Q: Which surface of this bacterial DUF1697 domain-containing protein does the 67-residue minibinder cover?

Target: MKTKDKKPYIALLRGVMPTGKNRIPKMAELQELLSSEFEGVRTYIQSGNIVFLSDKVRNEIAPKVSQLIKEHIGPDLPTVVATRKEVQEMLDMNPFIGENYDIARVFFTLTNSVLAPDLVEKLKKETFDGEELAIVDDRIYLYLPKDASRSKLNNNYVEKRLKIVATTRNFNTLSKLITMVDELTKE

Starting binder: QEEEESLERYFFLVILLYGDGDLAEALKIAEEARAKMPNYSDEFKELLIYLLRANGKNKEADEVEKQ

Here is the predicted structure of the unmutated complex.
């Protein structure tokens, strides 16, 4: 089998909505479409999470995913591409641990953009009422407790401050994607 | 301005919970947003209607749609 150079990837769509112009009606249709280009394609839930094997590099993968979706389904959605190792490290390096943090309210913001150090330093100095942002070795974490009275933190806010393209997921989704990658690479 | 920022937070949370497949919790958060911000956006209204129907609450969705 000539799959020696194929590696597992995780693609995360930015901005999928249940309604409107950024809707993806069926994940099965997405899976079928991407299977024309990638091997072992599996999708997970409506936010647009995809695992597959490819011999391409991420700079080729991300625009190809976005292009196929735009051309065949309609939405023009940026794509963030990550490896199993990168996702696992993001989960492992989560600074919001311990009794004071509810993992269900910790969110993981992923990007393929390079972070500008001056923008990172400026953002880290901001304060937020009842919510928290952390950037650990260029990994972006949000803590959004249920009872925060005023909230500015979301994916769009981070994108504007850091001038990047990013997408955000919770712990359960990222953990599931790692499991799916491991299943895909078994044999 | 403060209401718009709070609505963006609710919108962000609802989309994350929807993306995780927790349609019931997503609806709960969306209903909290409606209760606290009576002048929410058309985009949020569409999301609320979708979540109501996805949770089997079609009469409630019809009422919101008429607004």
């Amino acid at each position: 089998m000539k799959t020696k150079d194929k590696k597992p990837y995780i693609a995360l769509l930015r901005g999928v909505m249940p309604t409107g112009k950024n809707r993806i009606p069926k994940m099965a249709e997405l899976q079928e479409l991407l299977s024309s280009e990638f091997e072992g394609v599996r999708t997970y839930i409506q936010s647009g999470n995809i695992v597959f094997l490819s011999d391409k590099v991420r700079n080729e993968i991300a625009p190809k995913v976005s292009q196929l979706i735009k051309e065949h389904i309609g939405p023009d959605l940026p794509t963030v591409v990550a490896t199993r190792k990168e996702v696992q490290e993001m989960l492992d390096m989560n600074p919001f641990i311990g009794e004071n943090y509810d993992i269900a309210r910790v969110f993981f913001t992923l990007t393929n953009s390079v972070l500008a150090p001056d923008l990172v330093e400026k953002l880290k100095k901001e304060t937020f009422d009842g919510e928290e942002l952390a950037i650990v070795d260029d990994r972006i974490y949000l803590y959004l407790p249920k009872d925060a009275s005023r909230s500015k933190l979301n994916n769009n806010y981070v994108e504007k401050r850091l001038k990047i393209v990013a997408t955000t997921r919770n712990f359960n989704t990222l953990s599931k994607l790692i499991t799916m990658v491991d299943e895909l690479t078994k044999e | 301005q403060e209401e718009e920022e709070s609505l963006e937070r609710y919108f962000f949370l609802v989309i994350l919970l929807y993306g995780d497949g927790d349609l019931a919790e997503a609806l709960k958060i969306a209903e909290e947003a409606r209760a606290k911000m009576p002048n929410y956006s058309d985009e949020f209204k569409e999301l609320l209607i979708y979540l109501l129907r996805a949770n089997g609450k079609n009469k409630e969705a019809d009422e919101v749609e008429k607004q």

A: Mostly loops. The binder's first helix lies against the target's M17, P18 and Q46, the strand residues F107 and T168, and a polar stretch around S151 and N154. All structures and binding changes here are a model's predictions, not measurements.

Q: What does Y18W do? The binder's Y18, in the first helix, rests against the target's P18 and Q46.

A: It is predicted to boost binding and is carried forward. Tryptophan keeps both contacts, adds the target's V16 and M17, and makes a backbone hydrogen bond to Q46. Its larger ring probably covers this nonpolar loop more fully.

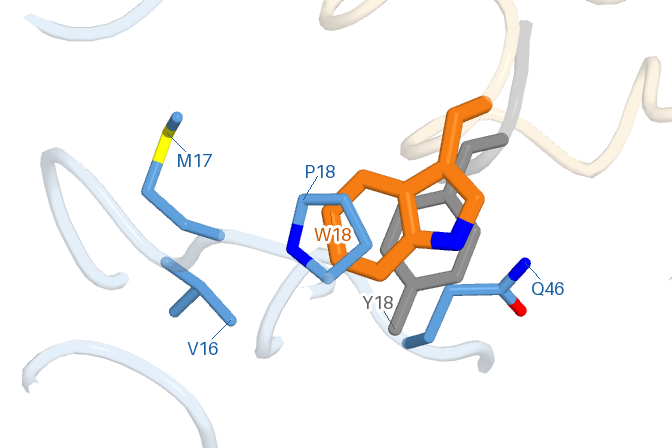
Y18W beside the target's V16, M17, P18 and Q46, with the old side chain gray, the new one orange and target residues blue. Dashes in these pictures mark polar contacts in a single prediction; only those that persist from model to model count as bonds in the text.

Q: In the binder's second helix, K28 sits near the target's K146, another positive charge. What about K28M?

A: The mutation is predicted to be neutral and is not kept. Methionine removes the like-charge pairing but finds no lasting contact, suggesting that the repulsion costs little.

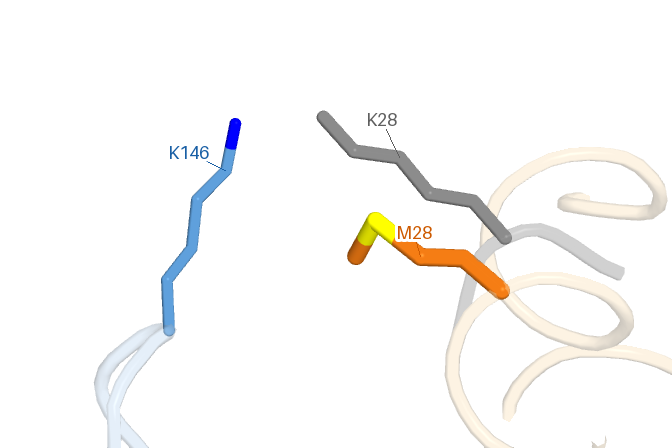
K28M near the target's K146.

Q: Its neighbor I29 has no stable contact with the target. How does I29V fare?

A: Predicted affinity is about the same, so isoleucine stays. Valine only grazes the target's R105.

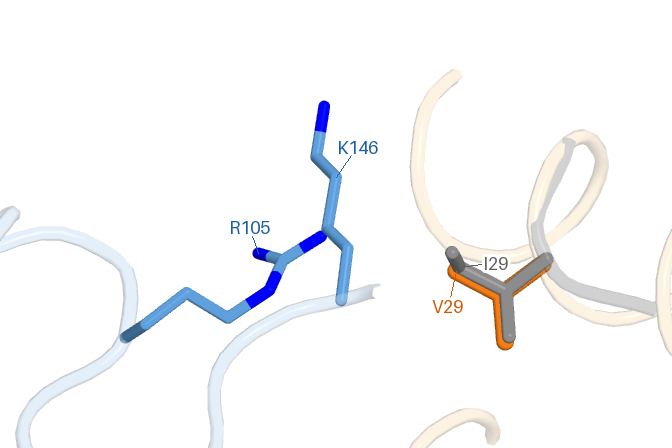
I29V with the target's R105 and K146.

Q: And W18I, replacing the ring that lies against the target's V16, M17, P18 and Q46?

A: This variant underperforms in silico and is dropped. Isoleucine just brushes P18, and the binder's G19 loses its backbone hydrogen bond to the target's S47. The side chain seems too small to span the patch.

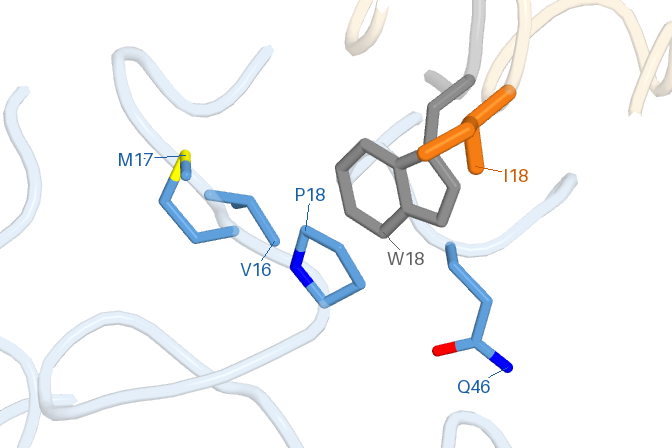
W18I with the target's V16, M17, P18 and Q46.

Q: The binder's loop residue E2 forms a salt bridge with the target's R150 at the start, but has no consistent partner in the best design so far. What comes of E2Y?

A: Modelled binding hardly changes, and E2 remains. Tyrosine finds no partner either.

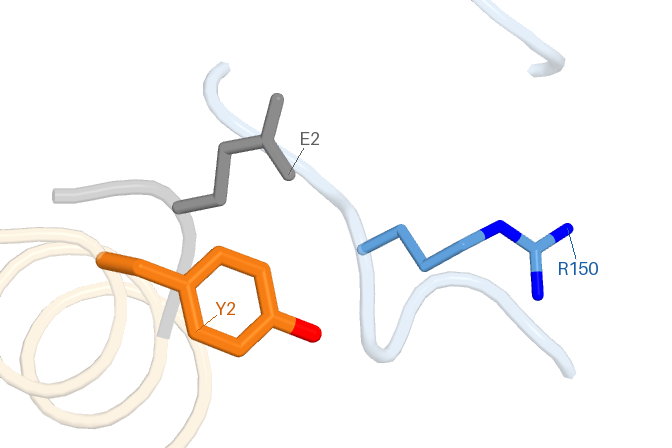
E2Y with the target's R150.

Q: What about R9N, in the first helix, where arginine leans on the target's S151?

A: Predicted affinity is higher, and N9 joins W18 in the best design so far. Asparagine nestles against the target's R150, S151 and K152, hydrogen bonding to the S151 backbone and to N154. A short, neutral amide plausibly suits this positively charged loop better than arginine does.

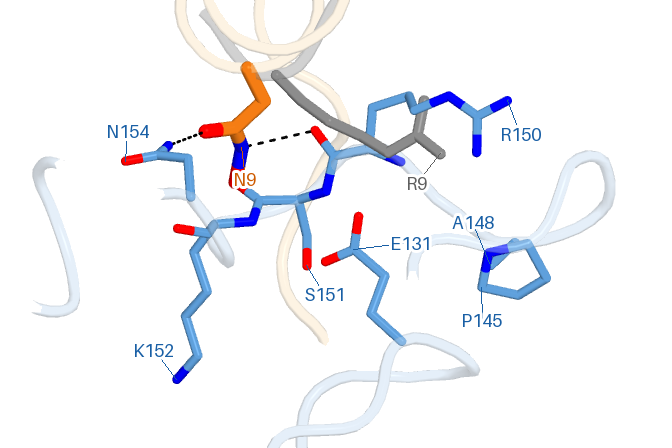
R9N among target residues including R150, S151, K152 and N154.

Q: How does W18F compare, given tryptophan's contacts with the target's V16, M17, P18 and Q46?

A: By the model it is far less likely to bind, so W18 stays. Phenylalanine reaches P18 and Q46 but misses V16 and M17. An aromatic ring alone is apparently not enough.

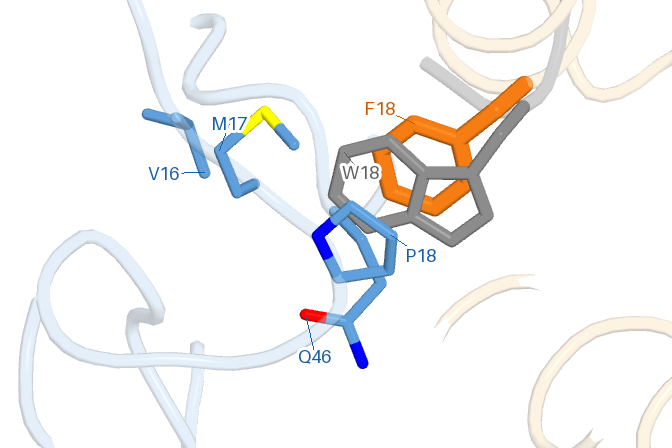
W18F with the target's V16, M17, P18 and Q46.

Q: The binder's E4 is in a loop, with no regular target contact. What does E4T do?

A: It is neutral in silico and is left behind. Threonine also stays clear of the target.

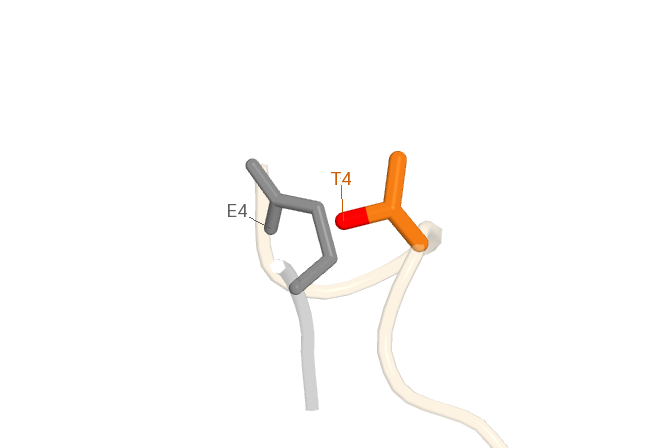
E4T, with the old binder laid onto the new pose and no target residue close enough to draw.

Q: With N9 present, what happens with W18Y, which restores the original residue where tryptophan meets the target's V16, M17, P18 and Q46?

A: The reversion is predicted to be strongly deleterious and is discarded. Tyrosine retains only P18 and Q46, the binder shifts position, and its D20 loses a hydrogen bond to the backbone of the target's N170. Tryptophan may help seat the whole helix.

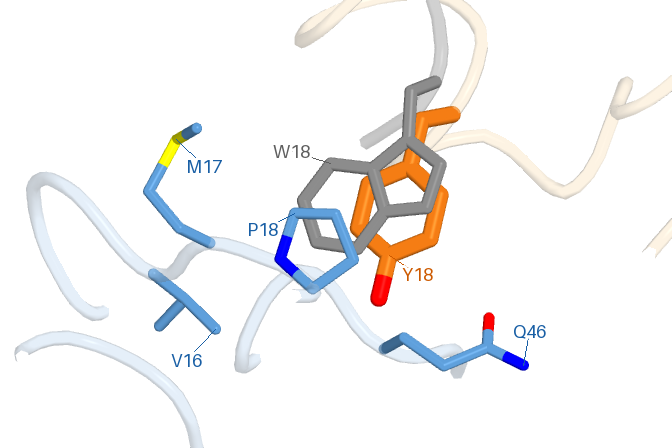
W18Y with the target's V16, M17, P18 and Q46.

Q: And E5Q, at another binder loop position without a persistent contact?

A: Computed binding is essentially level, so E5 is retained. Glutamine gains no steady interaction.

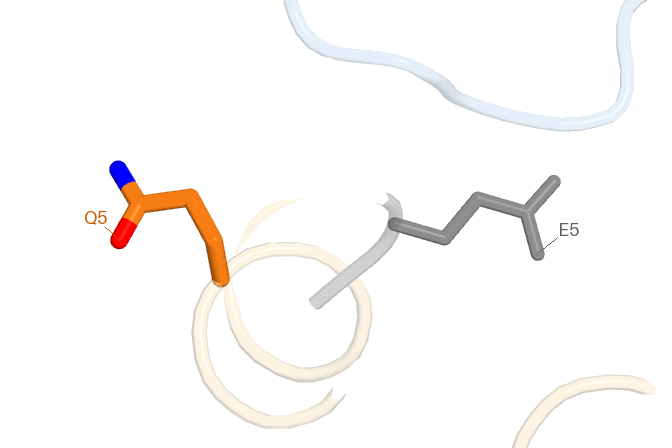
E5Q, with the old binder overlaid on the new pose and no target residue near enough to show.

Q: The binder's D22, in the loop after the first helix, also lacks a firm target contact. What about D22Y?

A: Predicted affinity is much lower, and the mutation is rejected. Tyrosine hydrogen bonds to the target's N172, but the binder's L13 and D20 lose their packing against the target's R150 and R169, respectively. Aspartate might support the loop's shape, though the contacts do not clearly explain so large a drop.

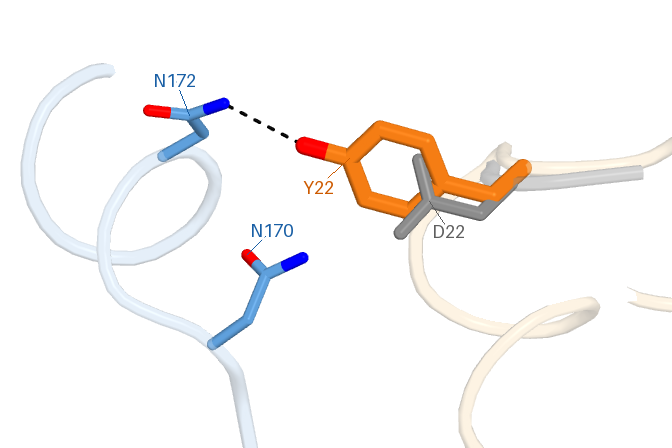
D22Y with the target's N170 and N172.

Q: In the first helix, L17 lightly brushes the target's R105 and F107. How does L17E do?

A: It is predicted to diminish binding, so leucine stays. Glutamate forms a salt bridge with R105, but the binder's N9 loses touch with the target's K152, and other contacts along the helix rearrange. The bridge may not repay the cost of stripping water from a charge.

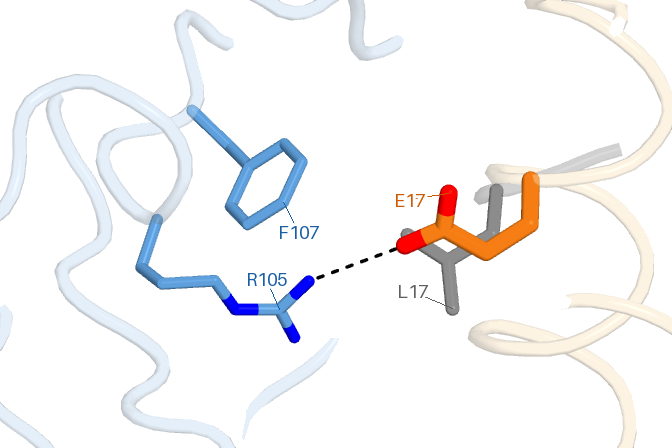
L17E with the target's R105 and F107.

Q: Beside it, L16 sits on the target's F107 and T168. What does L16Y give?

A: The variant underperforms in silico and is set aside. Tyrosine adds the target's L144, N154 and N155, with a hydrogen bond to the N155 backbone, while the binder's Y10 and L13 lose the target's R150. Extra bulk perhaps disturbs how the helix sits.

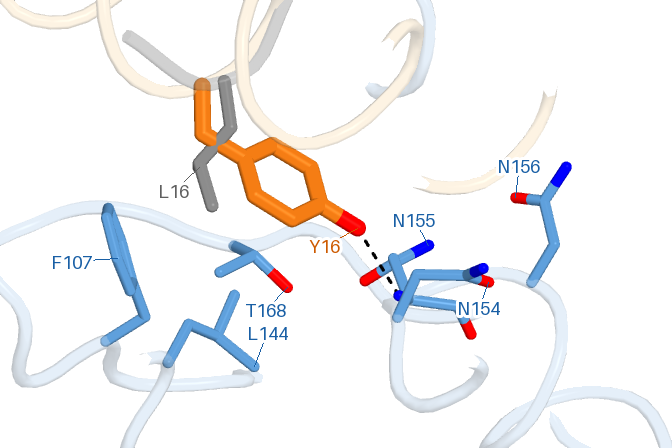
L16Y among target residues including F107, L144, N154, N155 and T168.

Q: One helical turn away, F12 lies against the target's N154 and N156. What about F12Y?

A: This is predicted to be beneficial, and Y12 is carried forward with N9 and W18. The ring keeps both contacts and gains a hydrogen bond to N156, although the binder's N9 loses its bond to N154. A ring with a polar group probably suits these asparagines.

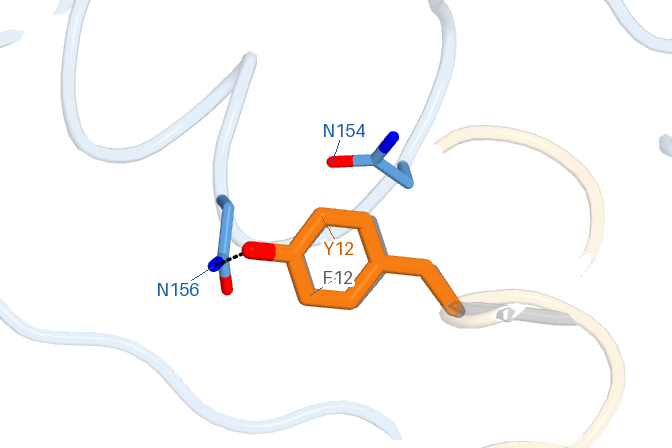
F12Y with the target's N154 and N156.

Q: What if Y12W replaces that tyrosine, which touches the target's N154 and hydrogen bonds to N156?

A: Predicted affinity holds about steady, so Y12 stays. Tryptophan loses the hydrogen bond but still touches both asparagines and reaches the target's M17, which may compensate.

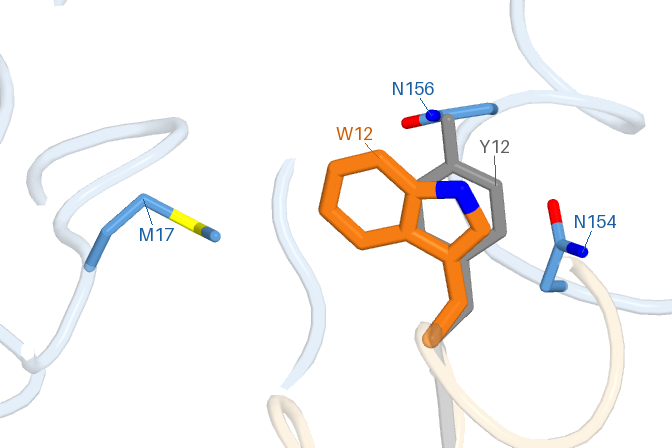
Y12W with the target's M17, N154 and N156.

Q: And L16F, where leucine rests on the target's F107 and T168?

A: It is predicted to diminish binding sharply and is not adopted. Phenylalanine adds the target's L144, N154 and N155, but the binder's N9 loses a hydrogen bond to the target's R150 backbone, and its E25 stops packing against the target's R105. As with tyrosine, a ring here seems to gain local contacts at the expense of others.

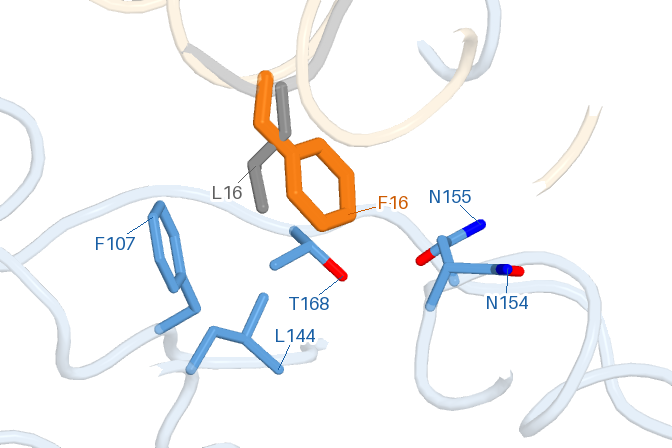
L16F with the target's F107, L144, N154, N155 and T168.

Q: Which design is best overall?

A: R9N/F12Y/Y18W, which far outperforms the starting binder in silico and has a confidently predicted interface.

Its sequence: QEEEESLENYFYLVILLWGDGDLAEALKIAEEARAKMPNYSDEFKELLIYLLRANGKNKEADEVEKQ

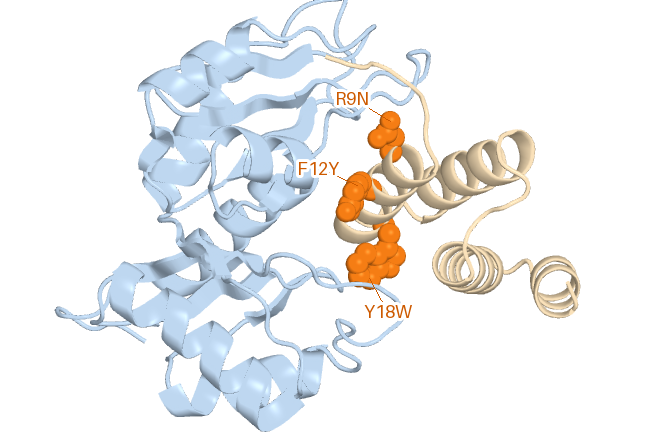
The final complex, with the target pale blue, the binder pale orange and the R9N/F12Y/Y18W side chains as orange spheres.

Q: What does this target want from a binder?

A: The predictions favor an interface carried by the binder's first helix: tryptophan at 18 across the target's V16, M17, P18 and Q46; asparagine at 9 to hydrogen bond with the backbone of its R150 and S151; tyrosine or tryptophan at 12 against its N154 and N156; and a compact leucine at 16 over its F107 and T168. The binder's F11, I15 and Y50 add cover around the target's M17 and P18, and its D20 hydrogen bonds to N170 and T173, though no variant tests these positions.

The predictions disfavor smaller side chains at binder position 18, aromatic rings at 16, glutamate at 17 and tyrosine at 22, even where the new residue gains contacts. The mutations at 2, 4, 5, 28 and 29 make little difference to modelled binding.